# Side-chain substitutions in a nanobody directed at a Bacteroidia histidine kinase

The site on this histidine kinase from Bacteroidia mixes exposed charges with nonpolar patches across helices and an acidic loop. A binder must cover the nonpolar surface while leaving the charged groups paired or solvated. All structures and outcomes here were computed, not measured, and each effect came from comparing predicted interfaces.

Target sequence: MKILLVEDNLMNQKVVMFNLKKLDCEILAAVTGSQAIDLFKNNTFDLVLMDIMLPEMDGYEITAVIRKIEMENHVEKPVPIIALTANTYDNDKEKCFNAGMNDYLSKPFNARQLIEMIEKYMPQATE

Starting nanobody (VHH): EVQLVESGGGLVQAGGSLRLSCVASGIIIEDDPMAWYRQPPGNERDWVATIGLFRIKYADSVKGRFTVSRDNAKNTLYLQMNSLEPEDTATYYCWDAVYNIWGQGTLVTVSS

Numbering runs sequentially along each chain rather than following an antibody scheme. Every substitution was made in the binder, on the best design so far, called the template.

## Trial 1: F54V

With F54V, the modelled interface deteriorated sharply. The binder's F54, in CDR2, had rested against target Y60, E61, A64 and A99, with a backbone hydrogen bond to E61. The variant could not be placed reliably, perhaps because valine was too short to span that patch.

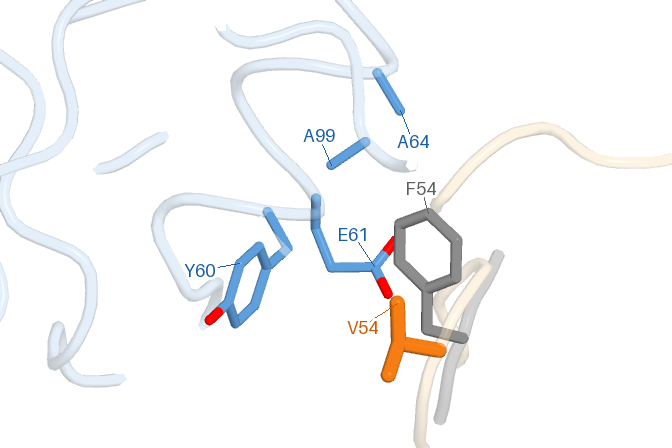
F54V beside target Y60, E61, A64 and A99, with the old side chain gray, the new one orange and target residues blue. The close-ups each come from a single predicted structure, whose polar contacts are dashed; the description keeps to bonds found in a majority of the models.

## Trial 2: K57H

K57H was predicted to bind far worse. The CDR2 lysine had hydrogen-bonded to the backbone of target L54, and no credible complex emerged without it. Histidine, shorter and mostly neutral, probably could not reproduce that bond.

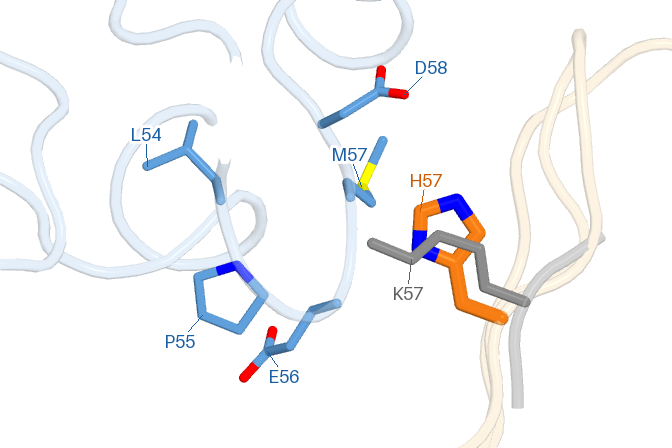
K57H near target loop residues L54 to D58.

## Trial 3: G52K

G52K underperformed severely in silico. The CDR2 glycine had only grazed target E61, and the lysine variant found no dependable binding mode. Its charge might have suited the acidic surroundings, but there was probably no room for it.

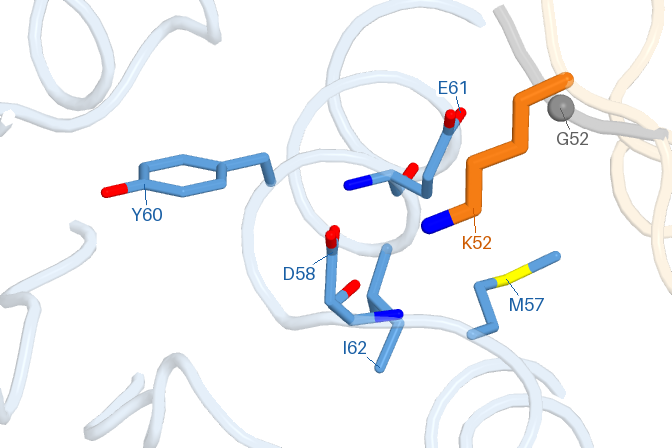
G52K, overlaid on the template's pose, near target D58, Y60 and E61.

## Trial 4: G52A

G52A was also predicted to bind much worse, and its placement was uncertain. Even a methyl group beside target E61 was unfavorable, suggesting tight clearance or a backbone conformation that needed glycine.

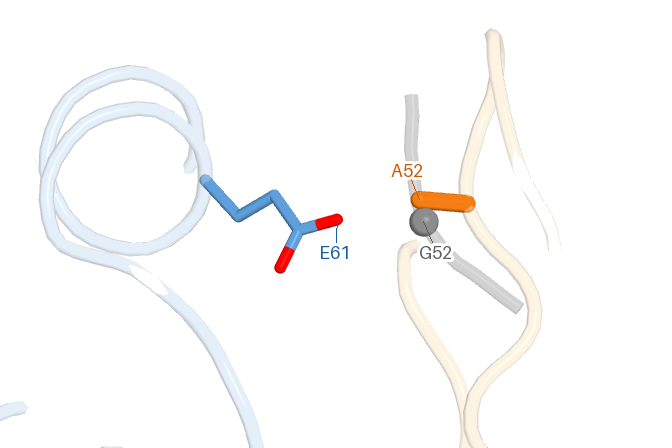
G52A next to target E61.

## Trial 5: F54L

F54L underperformed the template in silico. Leucine kept the contacts with target Y60 and E61, including the backbone hydrogen bond, but no longer reached A64 or A99. Binder L53 picked up A64, while binder Y99 lost its backbone hydrogen bond to target K41. An aliphatic chain appeared to replace the ring only partly.

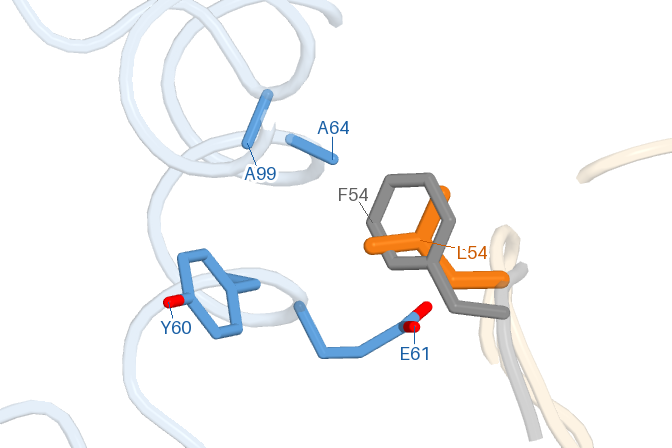
F54L among target Y60, E61, A64 and A99.

## Trial 6: F54R

The modelled interface deteriorated greatly with F54R, leaving no trustworthy pose. Arginine put a flexible, charged chain where the ring had covered target Y60, A64 and A99, and nearby E61 apparently could not compensate.

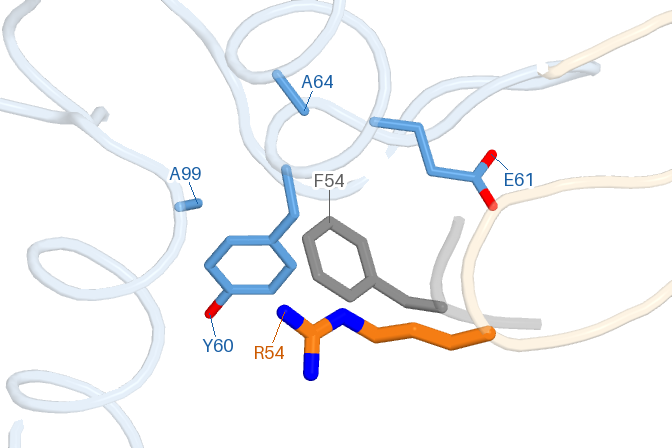
F54R with target Y60, E61, A64 and A99.

## Trial 7: T50S

T50S was predicted to bind far worse. The CDR2 threonine had hydrogen-bonded to the backbone of target E56. Serine retained a hydroxyl yet yielded no reliable complex, so threonine's methyl may have helped orient that group.

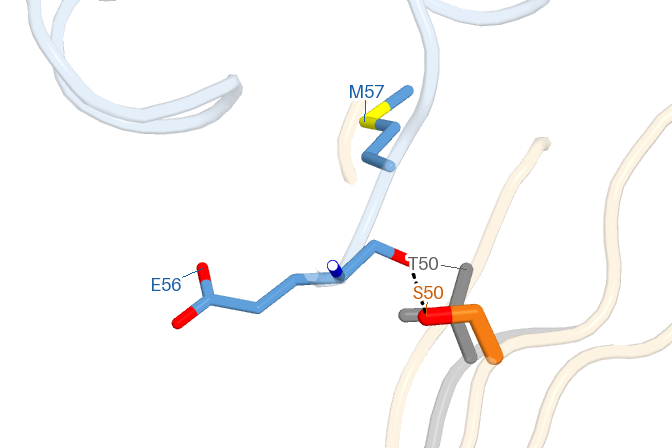
T50S beside target E56 and M57.

## Trial 8: K57R

K57R underperformed by a wide margin in silico, and its binding mode was unresolved. Positive charge alone was therefore insufficient. As with histidine, a planar group may have fitted poorly where lysine's compact amine met the backbone of target L54.

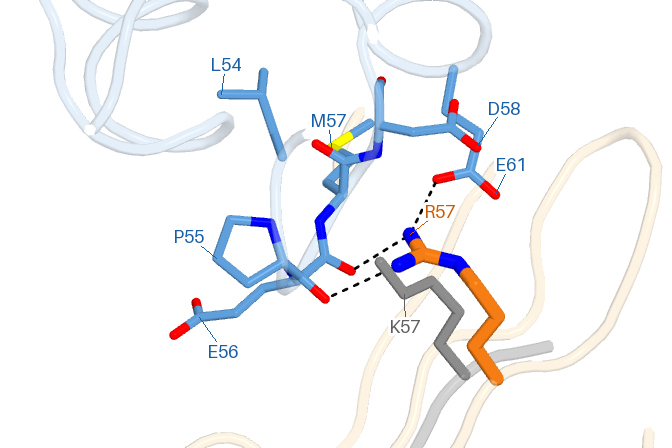
K57R near target L54 to D58 and E61.

## Trial 9: G52R

With G52R, the modelled interface deteriorated drastically. No convincing pose replaced the one in which glycine skimmed target E61, consistent with a position that had little tolerance for side chains.

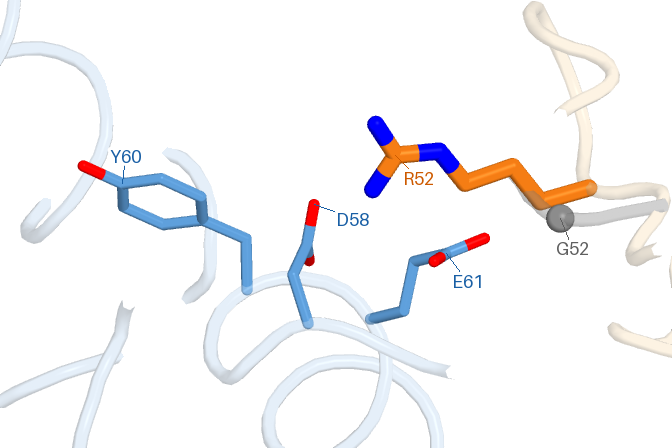
G52R near target D58, Y60 and E61.

## Trial 10: A97V

A97V was predicted to bind much worse. The CDR3 alanine had sat against target V65, whereas the variant could not be positioned with confidence. Valine's branches may have overfilled a snug nonpolar contact.

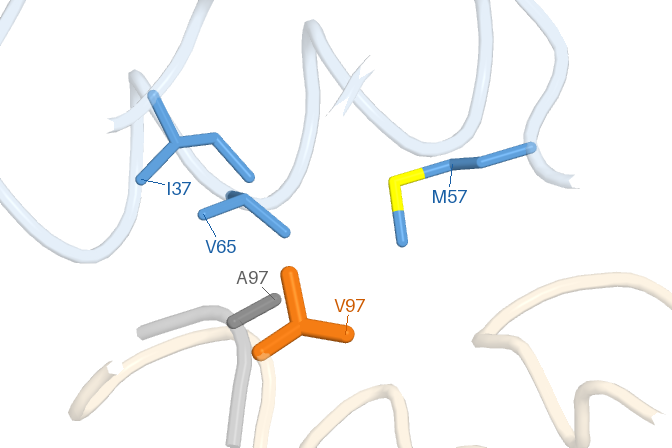
A97V among target I37, M57 and V65.

## Trial 11: L53P

L53P underperformed heavily in silico and gave no dependable complex. Binder L53, in CDR2, had formed a backbone hydrogen bond with target E61. Proline lacks an amide hydrogen and restricts the backbone, either of which could have disrupted this arrangement.

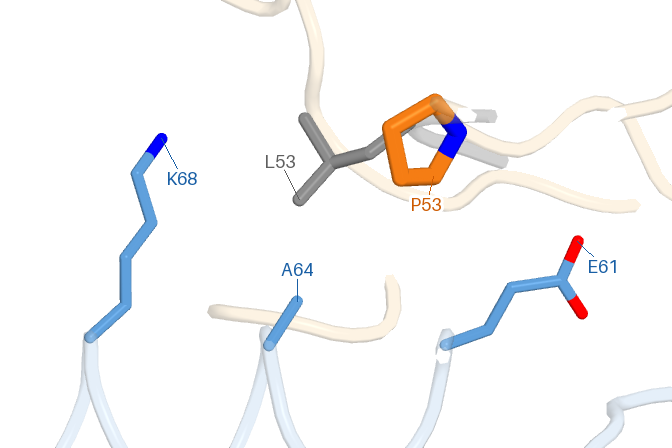
L53P near target E61, A64 and K68.

## Trial 12: D32F

With D32F, the modelled interface improved. The CDR1 aspartate had formed a salt bridge with target K68; phenylalanine instead lay against A64 and K68, while binder E30 took over the salt bridge. Binder P33 gained contact with target E61 and binder Y99 hydrogen-bonded to target E72, although binder F54 left A64. The ring probably buried nonpolar surface, including the lysine's aliphatic stem, without leaving that charge unpaired. This variant became the template.

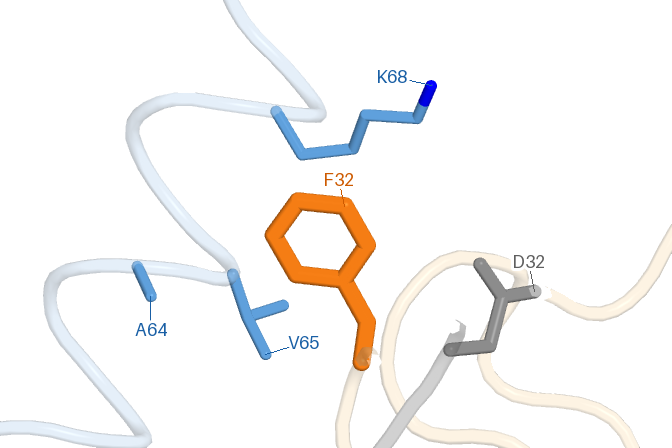
D32F beside target A64, V65 and K68.

## Trial 13: F54H

F54H was predicted to bind worse than the new template. Phenylalanine had contacted target Y60, E61 and A99, whereas histidine merely brushed E61. The backbone hydrogen bonds from binder positions 54 and 55 to E61 disappeared, although binder F32 gained contact with target V65. A smaller, polar ring seemed unable to seat the loop.

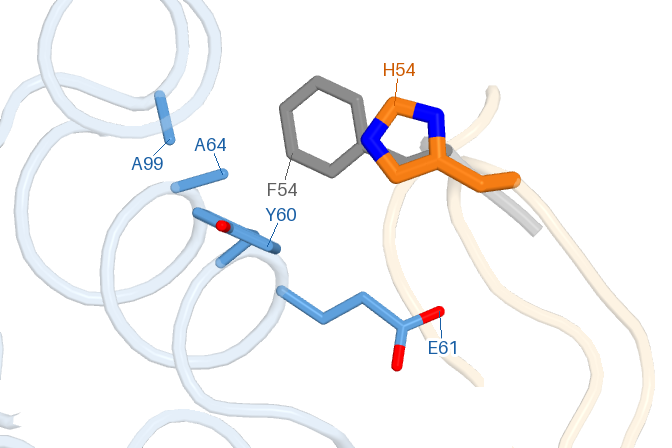
F54H among target Y60, E61, A64 and A99.

## Trial 14: L53I

L53I outperformed the template in silico and was carried forward alongside D32F. Isoleucine preserved the backbone hydrogen bond to target E61. The only new feature, binder R55 approaching the similarly charged target K95, would ordinarily be unfavorable, so the contacts did not explain the gain.

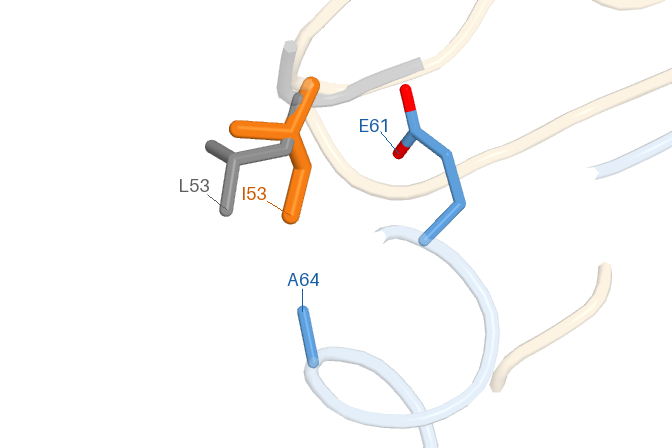
L53I near target E61 and A64.

## Trial 15: I29F

I29F left the modelled interface about as good as before and was not retained. The CDR1 isoleucine had made no consistent target contact, while phenylalanine reached target K68 and E72. However, binder E30 lost its salt bridge to K68, and binder F32 and P33 lost touch with target A64 and E61, respectively. Gains and losses seemingly cancelled.

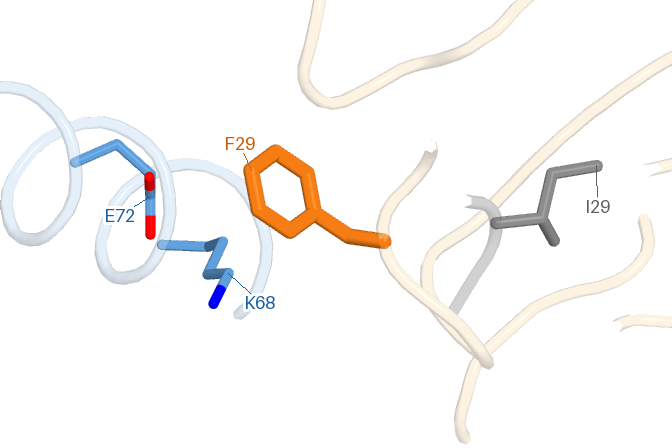
I29F beside target K68 and E72.

## Trial 16: Y99R

Y99R performed on a par with the template in silico and was not kept. At this CDR3 position, a salt bridge replaced tyrosine's hydrogen bond to target E72, and binder R55 was no longer close to target K95. The cost of desolvating the new charge pair may have offset both benefits.

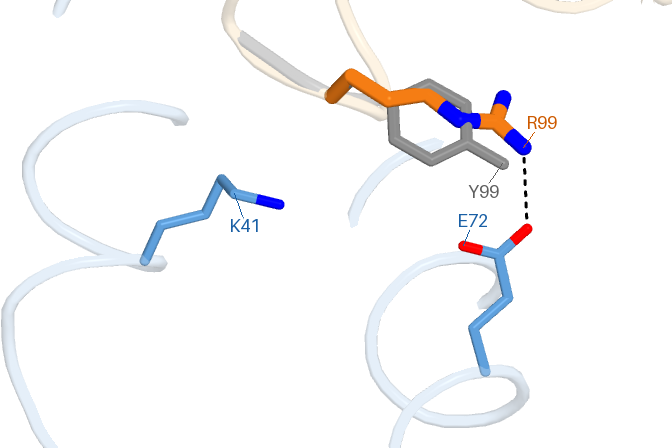
Y99R with target K41 and E72.

## Trial 17: P33N

P33N was predicted to bind far worse, with no reliable placement. The CDR1 proline had nestled against target M57, E61 and V65. Asparagine probably loosened the loop and brought a polar amide onto a largely nonpolar patch.

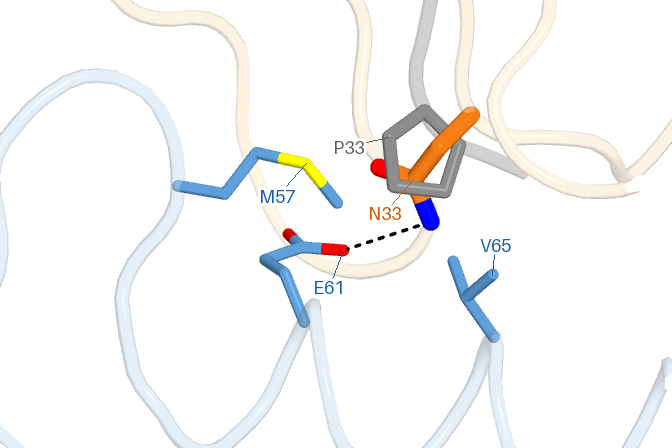
P33N among target M57, E61 and V65.

## Trial 18: G52A

When G52A was tried on the updated template, the modelled interface again deteriorated sharply. Alanine pressed against target E61, which glycine had scarcely met. Binder P33 lost contact with E61, binder I53 lost its backbone hydrogen bond to it, and binder F54 left target Y60. The methyl apparently wedged neighboring residues away from the helix.

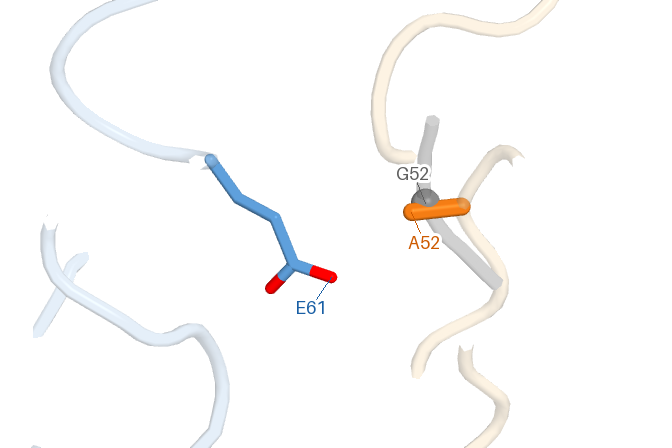
G52A beside target E61.

## The resulting design

The best design carried D32F and L53I. It was predicted to bind far better than the starting nanobody, and its interface was modelled with confidence.

Final sequence: EVQLVESGGGLVQAGGSLRLSCVASGIIIEDFPMAWYRQPPGNERDWVATIGIFRIKYADSVKGRFTVSRDNAKNTLYLQMNSLEPEDTATYYCWDAVYNIWGQGTLVTVSS

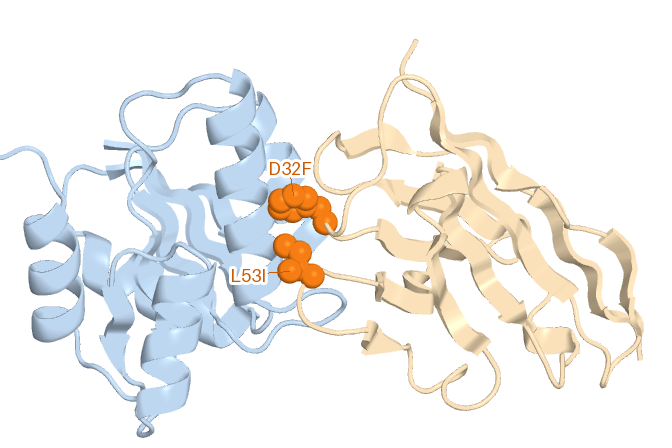
The final complex, with the target pale blue, the binder pale orange and side chains that differ from the start as orange spheres.

## What this target wants from a binder

The predictions favored a closely fitted CDR2, with the backbone of binder residues 53 to 55 hydrogen-bonded to target E61. They preferred glycine at 52, isoleucine at 53 and phenylalanine at 54, along with T50 and K57 to bond with the backbone of the target's acidic loop.

In CDR1, they favored a nonpolar ring at 32 over target A64 and K68, with binder E30 pairing that lysine. Binder P33 and A97 supplied compact nonpolar contacts with target V65. Binder 99 accepted tyrosine or arginine opposite target E72, and 29 accepted isoleucine or phenylalanine. Binder Y37, W47 and R55 engaged the acidic loop, and W95, V98 and N100 the helices, but their side chains went untested.

The predictions argued against adding a side chain at binder position 52, proline at 53, smaller or polar residues at 54, polarity at 33 and extra bulk at 97. Even conservative substitutions at 50 and 57 were strongly disfavored.